The target is a SnoaL-like domain-containing protein from an Actinomycetes bacterium, possibly a single domain of it: MTAEFSAVEAARECLDMIQAFDIAGAAGRFAPEGVLELPMRPEPLPRQLRGADIEKFMRLLPKLFARLDFVERRYHQSTTPTSAVVEYRGDAVTHTGKPYLNTYIGVFEFDDQGRVLLWREYFDPLVLQQTFAD

The starting binder is a nanobody: QVQLQESGGGLVQAGGSLRLSCAASGNISSTFVMGWYRQAPGKEREFVAAIAILDYTFYADSVKGRFTISRDNAKNTVYLQMNSLKPEDTAVYYCASYNLRYWGQGTQVTVSS

The two are predicted to dock like this:
């Protein structure tokens, strides 16, 4: 018996894996052609990541943060069954004890096998700058 | 204000190597992300490499495996090690800070066949 695919549940699982620092699991959800898009990243850093660059980026997260929680999540199912949008907040602390509090929108698109084709994540770049520039 | 000064350019034969340096001074808060760009005559400036916190790096496809960006935070200096150089790498190389706010004057790299 095959369970019906839920884009909202698949998005939740992606966020849960990152929150748990299960980087191999999270990166493994991407289709081979899948894209992690980060439109607010400061230049000269790239805003689209593919293939091995996705896991390379994600492995930075446990090195930056001692704890990373995604809280106040609000899931929105698209009229397209394989797409979902999540509004959420990041509530984290760096390894030196500095708080990181950010606001996110994640847009998820999945292929017919439930793999990630697109994860586009919007965040407040000023919070990023203030946390890591000083 | 940040001042960026490139050095290390020159003339080299194809297959050779050069190491570029970008020394930063002044209010260096914007140097937590640094990048290298290059511009050949008659062409648009193009991205080469970037480095961020915890030595997170990214490269243009045309230089992957041949160029390495690195940083010495004690010296506020970013490096570009260029190996297996090709004539198409000939350009003026510029370093740039966070959000491309500050640039160096450029250093010429010429690769002869």
């Amino acid at each position: 018996m095959t369970a019906e695919f839920s884009a909202v549940e698949a998005a939740r699982e992606c966020l849960d894996m990152i929150q748990a620092f299960d980087i191999a699991g999270a990166a493994g959800r991407f289709a081979p052609e899948g894209v992690l898009e980060l439109p607010m990243r400061p230049e000269p850093l790239p805003r689209q990541l593919r293939g091995a660059d996705i896991e390379k980026f994600m492995r930075l997260l446990p090195k930056l943060f001692a704890r990373l929680d995604f809280v106040e999540r609000r899931y929105h199912q698209s009229t397209t069954p394989t797409s979902a949008v999540v509004e959420y907040r990041g509530d984290a602390v760096t390894h030196t004890g500095k708080p990181y509090l950010n606001t996110y929108i994640g847009v998820f698109e999945f292929d017919d096998q439930g793999r990630v084709l697109l994860w586009r994540e919007y965040f407040d770049p000023l919070v990023l700058q203030q946390t890591f520039a000083d | 204000q940040v001042q960026l000064q490139e050095s290390g350019g020159g003339l080299v034969q194809a297959g050779g190597s050069l190491r570029l340096s970008c020394a930063a001074s002044g209010n260096i808060s914007s140097t937590f992300v640094m990048g290298w760009y290059r511009q050949a005559p008659g062409k648009e400036r193009e991205f080469v490499a970037a480095i961020a916190i915890l030595d997170y790096t990214f490269y243009a496809d045309s230089v992957k495996g041949r160029f390495t960006i690195s940083r010495d935070n004690a010296k506020n200096t970013v490096y570009l090690q260029m190996n297996s150089l090709k004539p198409e790498d000939t350009a003026v190389y510029y370093c740039a800070s966070y959000n491309l706010r500050y640039w160096g004057q450029g250093t010429q790299v010429t690769v002869s066949s």

The site combines a target loop, Arg41 to Leu49, with helical surfaces bearing Asp53, Lys56, Phe57, Leu60, Lys63, Leu64, Gln129 and Phe132. Nanobody numbering is sequential, and substitutions are always in the binder. All structures and outcomes come from computed models of the complex, not from measurement. Each design is compared with the reference, the best design so far, which stays in place unless replaced.

What does Phe32→Tyr do in CDR1?

Result: The modelled interface deteriorates. Phe32 lies against target Gln129 and Ala133, while tyrosine keeps only Gln129. The added hydroxyl may be awkward to accommodate here.

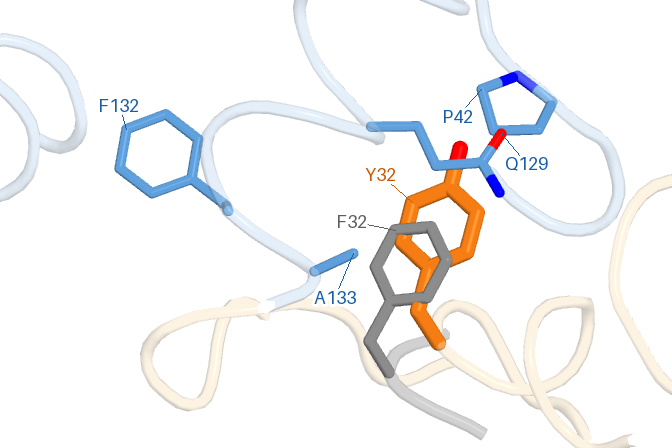
Phe32→Tyr near target Gln129 and Ala133, with the old side chain gray, the new one orange and target residues blue. In every panel, a dashed line is a polar contact in that particular model; the discussion ignores those that don't recur across predictions.

How does Ala50→Lys fare in CDR2?

Result: It is predicted to be strongly deleterious. Alanine rests on target Pro44, but the lysine design cannot be placed reliably. A long, charged chain probably crowds this nonpolar contact.

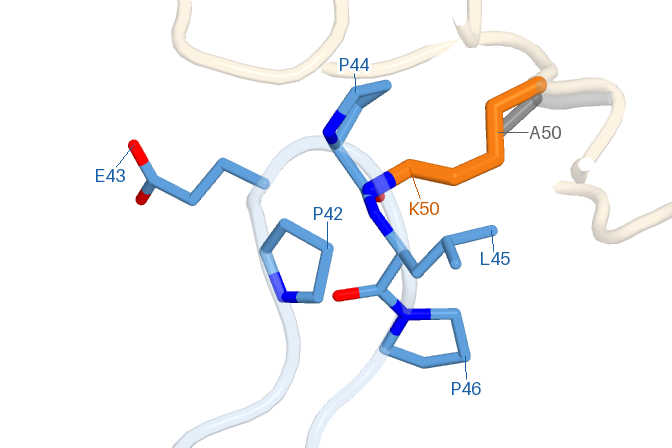
Ala50→Lys laid onto the earlier pose, beside target Pro44 and Leu45.

What about Val33→Ala in CDR1?

Result: The modelled interface improves, and this design becomes the reference. Valine touches target Pro44 and Leu45, alanine only Leu45. Binder Tyr98 gains Leu45 but loses its hydrogen bond to Gln129, and the Phe32 contact with target Ala133 and the Ala52 contact with Leu45 disappear. A smaller residue may let the target loop settle differently, though the contacts alone do not explain the gain.

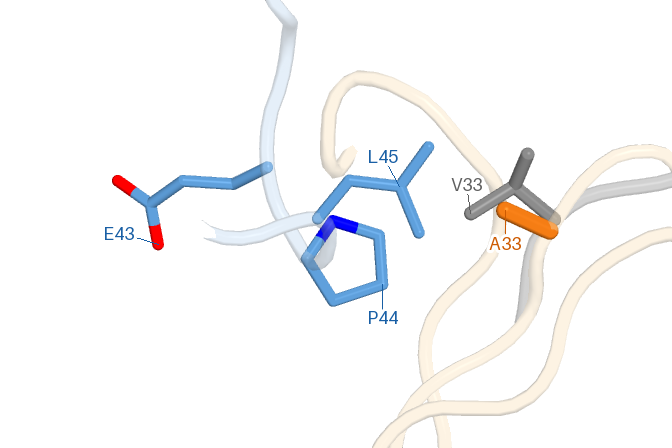
Val33→Ala beside target Pro44 and Leu45.

What follows from Gly35→Leu in CDR1?

Result: This design is far inferior by the score. Glycine only grazes target Pro44, and with leucine no dependable binding arrangement emerges. There may be no room for the side chain.

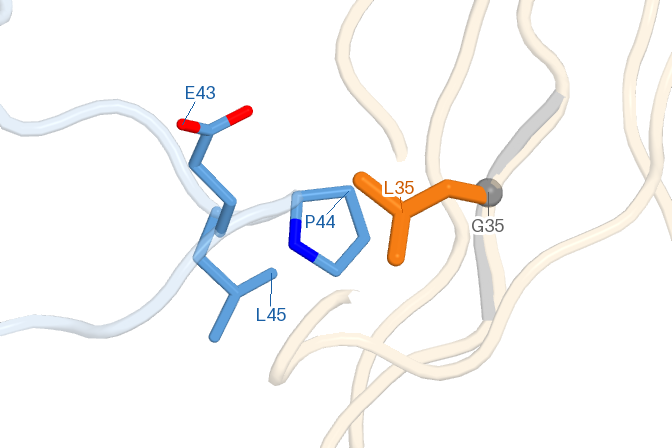
Gly35→Leu laid onto the earlier pose, near target Pro44.

How does Tyr56→Asp affect CDR2?

Result: The modelled interaction gets much weaker. The tyrosine ring lies against target Lys56, Phe57 and Leu60, whereas the aspartate design has no trustworthy placement. A short carboxylate is probably a poor replacement for a ring on this largely hydrophobic patch.

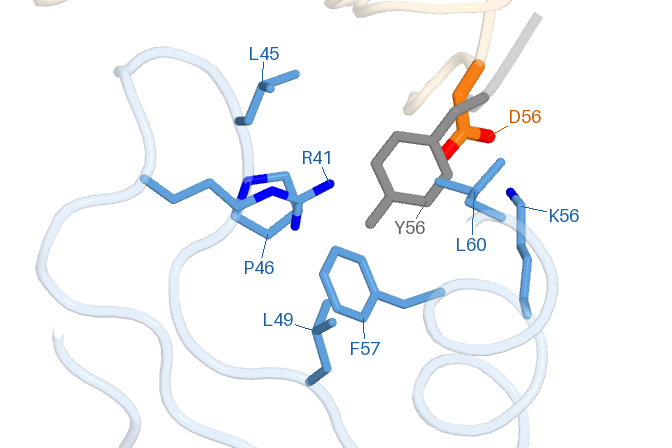
Tyr56→Asp among target Lys56, Phe57 and Leu60.

What happens with Leu100→Met in CDR3?

Result: The substitution is expected to hurt. Both side chains lean on target Glu43, so the contacts offer no clear explanation.

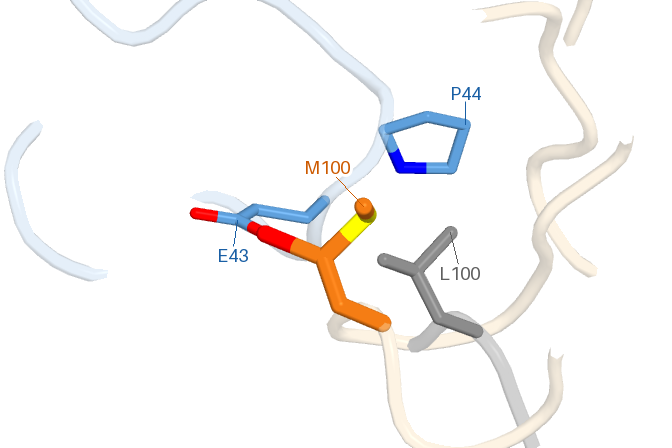
Leu100→Met beside target Glu43 and Pro44.

And Phe58→Glu in CDR2?

Result: It is predicted to be beneficial and joins Ala33 in the reference. Phenylalanine contacts target Pro46 and Leu49. Glutamate keeps Pro46 and forms a salt bridge with Arg41, the likely source of the gain. Binder Phe47 also reaches Pro46, although Tyr98 loses Leu45 and binder Asp61 comes near the similarly charged target Asp53.

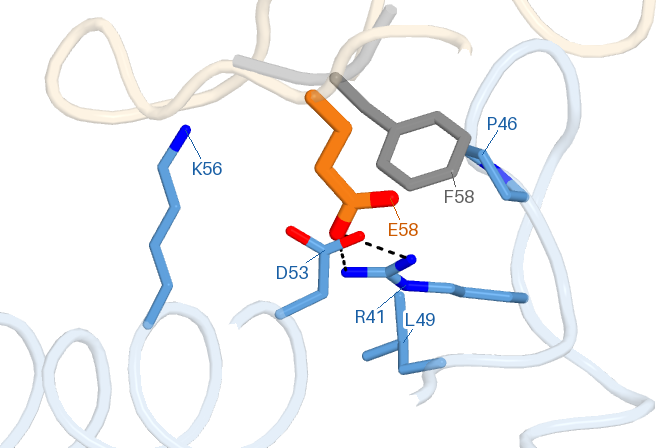
Phe58→Glu with target Arg41, Pro46 and Leu49.

What is the effect of Leu100→Asn?

Result: The prediction is neutral. Leucine touches target Glu43, while asparagine makes no persistent contact, suggesting that this packing contributes little. Leucine stays.

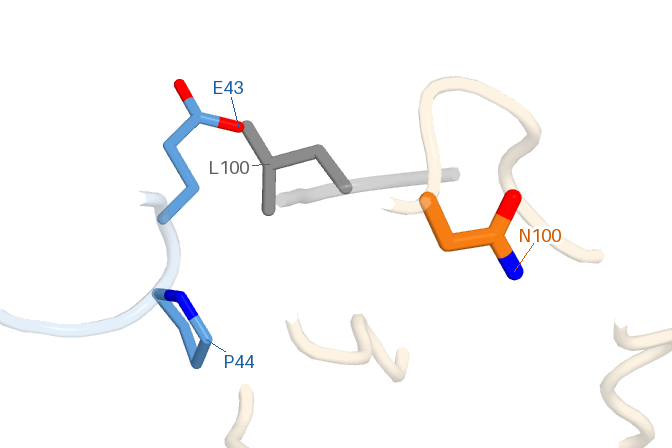
Leu100→Asn near target Glu43 and Pro44.

How does Gly35→Ser compare?

Result: The modelled interface deteriorates sharply. Glycine's faint contact with target Pro44 gives way to an uncertain complex. Since even serine does this, the position may need glycine's minimal size or its backbone freedom.

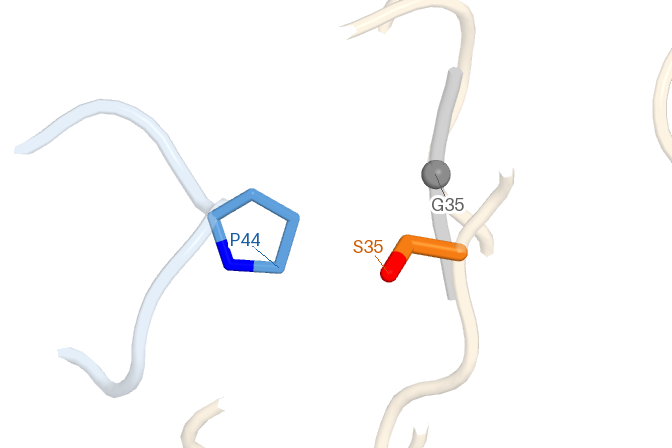
Gly35→Ser near target Pro44.

What does Ala52→Ile bring to CDR2?

Result: It is expected to hurt badly. Both residues meet target Leu45, and binder Phe47 even gains Pro44. No contact is lost, but the branched side chain may be too bulky for the space.

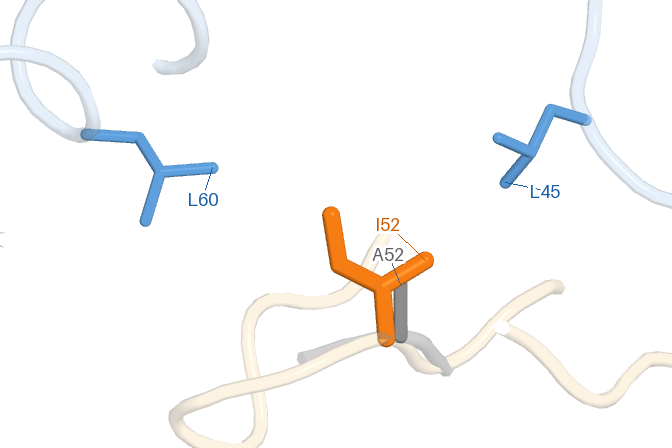
Ala52→Ile with target Leu45 and Leu60.

Where does Tyr98→Asp in CDR3 lead?

Result: The modelled interaction gets stronger, and Asp98 enters the reference. Tyrosine contacts target Pro42 and Gln129, hydrogen-bonding to the latter, while aspartate merely brushes Glu43. However, binder Phe32 now reaches target Phe132, and Tyr56 reaches Leu45. Removing the ring may let these other aromatic residues seat better.

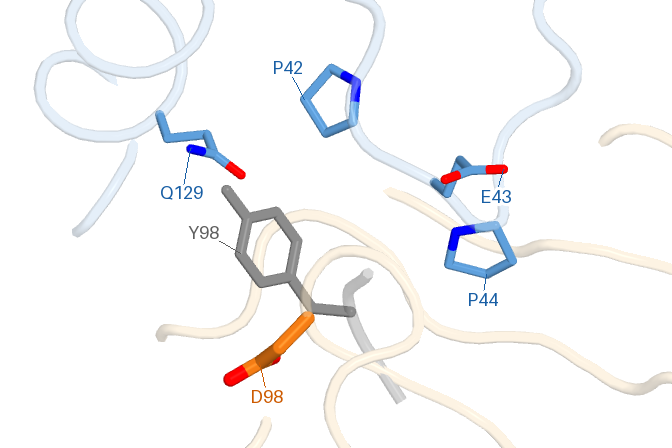
Tyr98→Asp with target Pro42, Glu43 and Gln129.

What comes of Met34→Ile in CDR1?

Result: The modelled interface is essentially unchanged, and methionine stays. Either residue hardly reaches target Pro44, consistent with a side chain that mainly serves the nanobody's core.

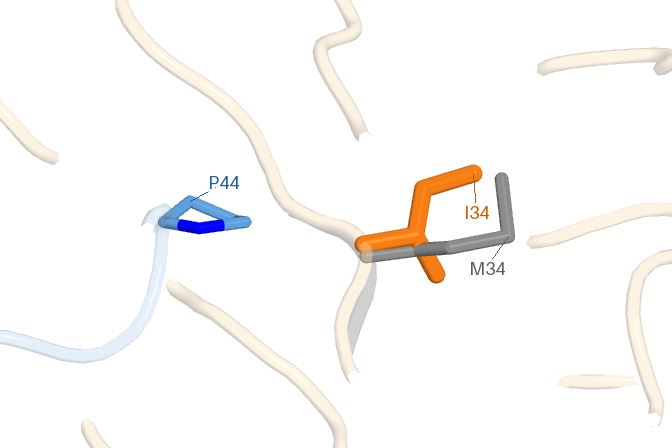
Met34→Ile near target Pro44.

How does Thr57→Pro play out in CDR2?

Result: The predicted effect is strongly deleterious. Threonine's backbone hydrogen bond to target Lys56 dwindles to a marginal contact. Binder Tyr56 loses Leu45 and Phe57, and Phe32 loses Phe132, although Asn99 gains a hydrogen bond to Arg47. Proline lacks an amide hydrogen and restricts the backbone, which may displace its neighbours.

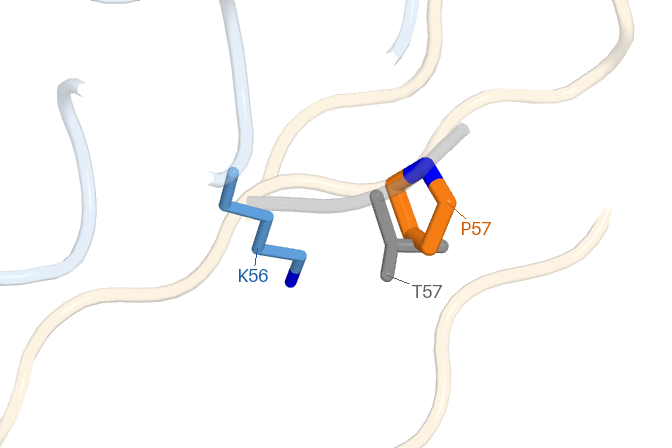
Thr57→Pro beside target Lys56.

What does Leu100→Asn do with Asp98 present?

Result: It is again predicted to be neutral, so leucine remains. Its packing against target Glu43 and Pro44 vanishes, binder Asn99 loses Pro42 and its backbone-to-backbone bond with Glu43, and Tyr56 loses Leu45. New hydrogen bonds from Asp98 to the Glu43 backbone and Gln129 may compensate.

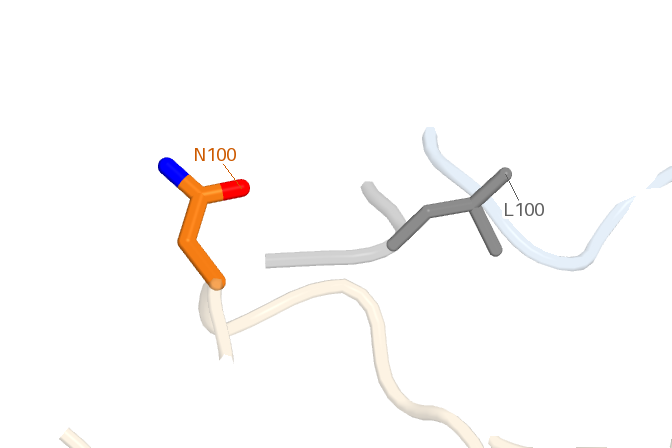
Leu100→Asn with the old binder laid onto the new pose and no target residue close enough to draw.

What about Ser29→Tyr in CDR1?

Result: The modelled interaction holds about level, and serine is kept. Both residues only skim target Ala133, so the ring apparently finds little to pack against.

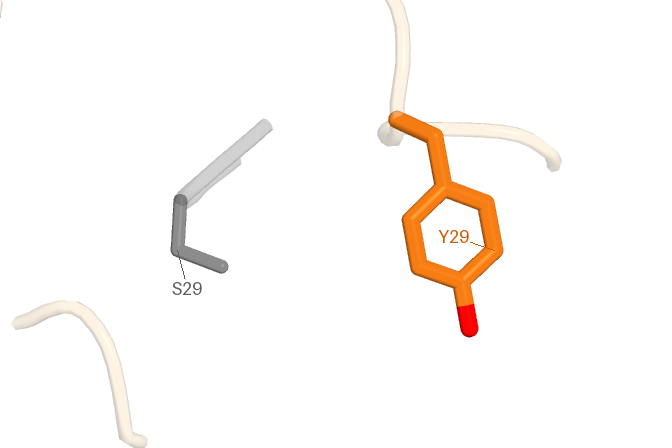
Ser29→Tyr with the old binder laid onto the new pose and no target residue near enough to show.

How does Gly35→Arg fare?

Result: By the score, it is greatly inferior. Where glycine sits just within reach of target Pro44, arginine leaves the complex without a reliable arrangement, in keeping with a position that resists side chains.

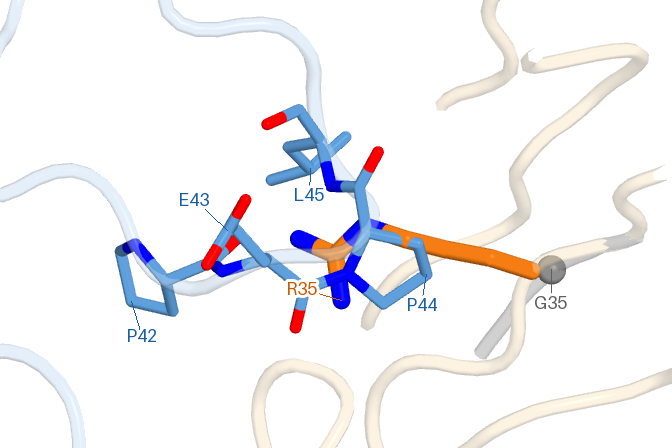
Gly35→Arg laid onto the earlier pose, by target Pro42 to Leu45.

What happens with Ala52→Val?

Result: The modelled interaction weakens. Valine still touches target Leu45, but binder Ala50 loses Pro44 and Leu45, and Phe32 loses Pro42. Asp98 gains Pro42 and hydrogen bonds to the Glu43 backbone and Gln129. As with isoleucine, extra bulk probably disturbs the fit against the loop.

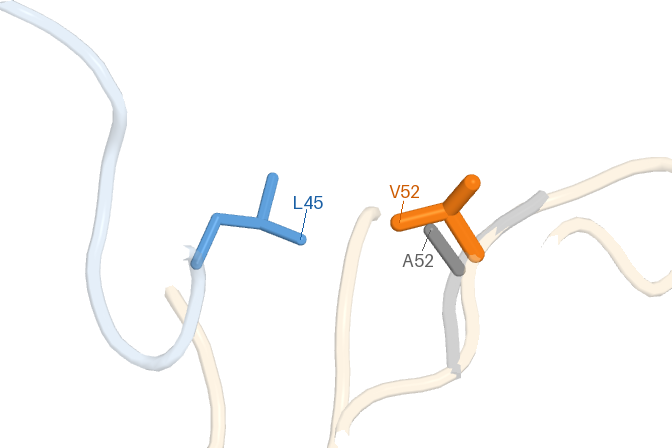
Ala52→Val beside target Leu45.

And Gly35→Lys?

Result: A large deterioration is predicted. Glycine's slight contact with target Pro44 is replaced by a complex that cannot be modelled with confidence. Leucine, serine and arginine behave alike, so charge alone is unlikely to be the cause.

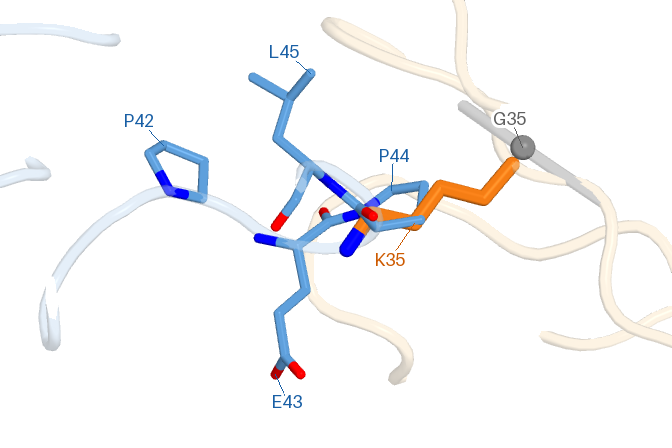
Gly35→Lys laid onto the earlier pose, by target Pro42 to Leu45.

The best design carries Val33→Ala, Phe58→Glu and Tyr98→Asp. It is far superior to the start by the score, and its interface is predicted with confidence.

Its sequence is: QVQLQESGGGLVQAGGSLRLSCAASGNISSTFAMGWYRQAPGKEREFVAAIAILDYTEYADSVKGRFTISRDNAKNTVYLQMNSLKPEDTAVYYCASDNLRYWGQGTQVTVSS

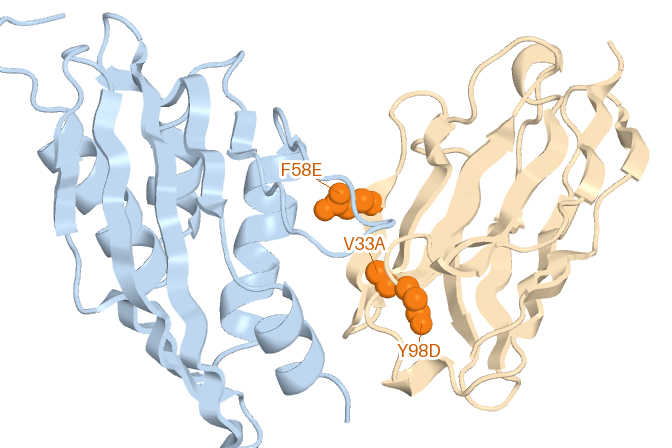
The final complex, with the target pale blue, the binder pale orange and side chains that differ from the start as orange spheres.

What does this target want from a binder?

The predictions favor small residues facing the target's Pro44 and Leu45: alanine at binder positions 33, 50 and 52, and glycine at 35. Around them, they favor hydrophobic cover, with binder Phe32 against target Pro42, Leu45, Leu128, Gln129 and Phe132, and Tyr56 against Leu45, Lys56, Phe57 and Leu60. Binder Ile53 and Leu54 extend this cover to target Leu64, though neither is varied here.

The favored polar contacts are the salt bridge from binder Glu58 to target Arg41 and the backbone hydrogen bond from Thr57 to Lys56. Binder Lys64, paired with target Asp53, and Asn99, bonded to Glu43 and Gln129, also take part but are untested. At 98 the models prefer aspartate to tyrosine despite its scant direct contact.

The predictions argue against any of the tested side chains at 35, lysine at 50, branched residues at 52, aspartate at 56, proline at 57, tyrosine at 32 and methionine at 100. Tyr29, Ile34 and Asn100 appear to be tolerated but bring no expected gain.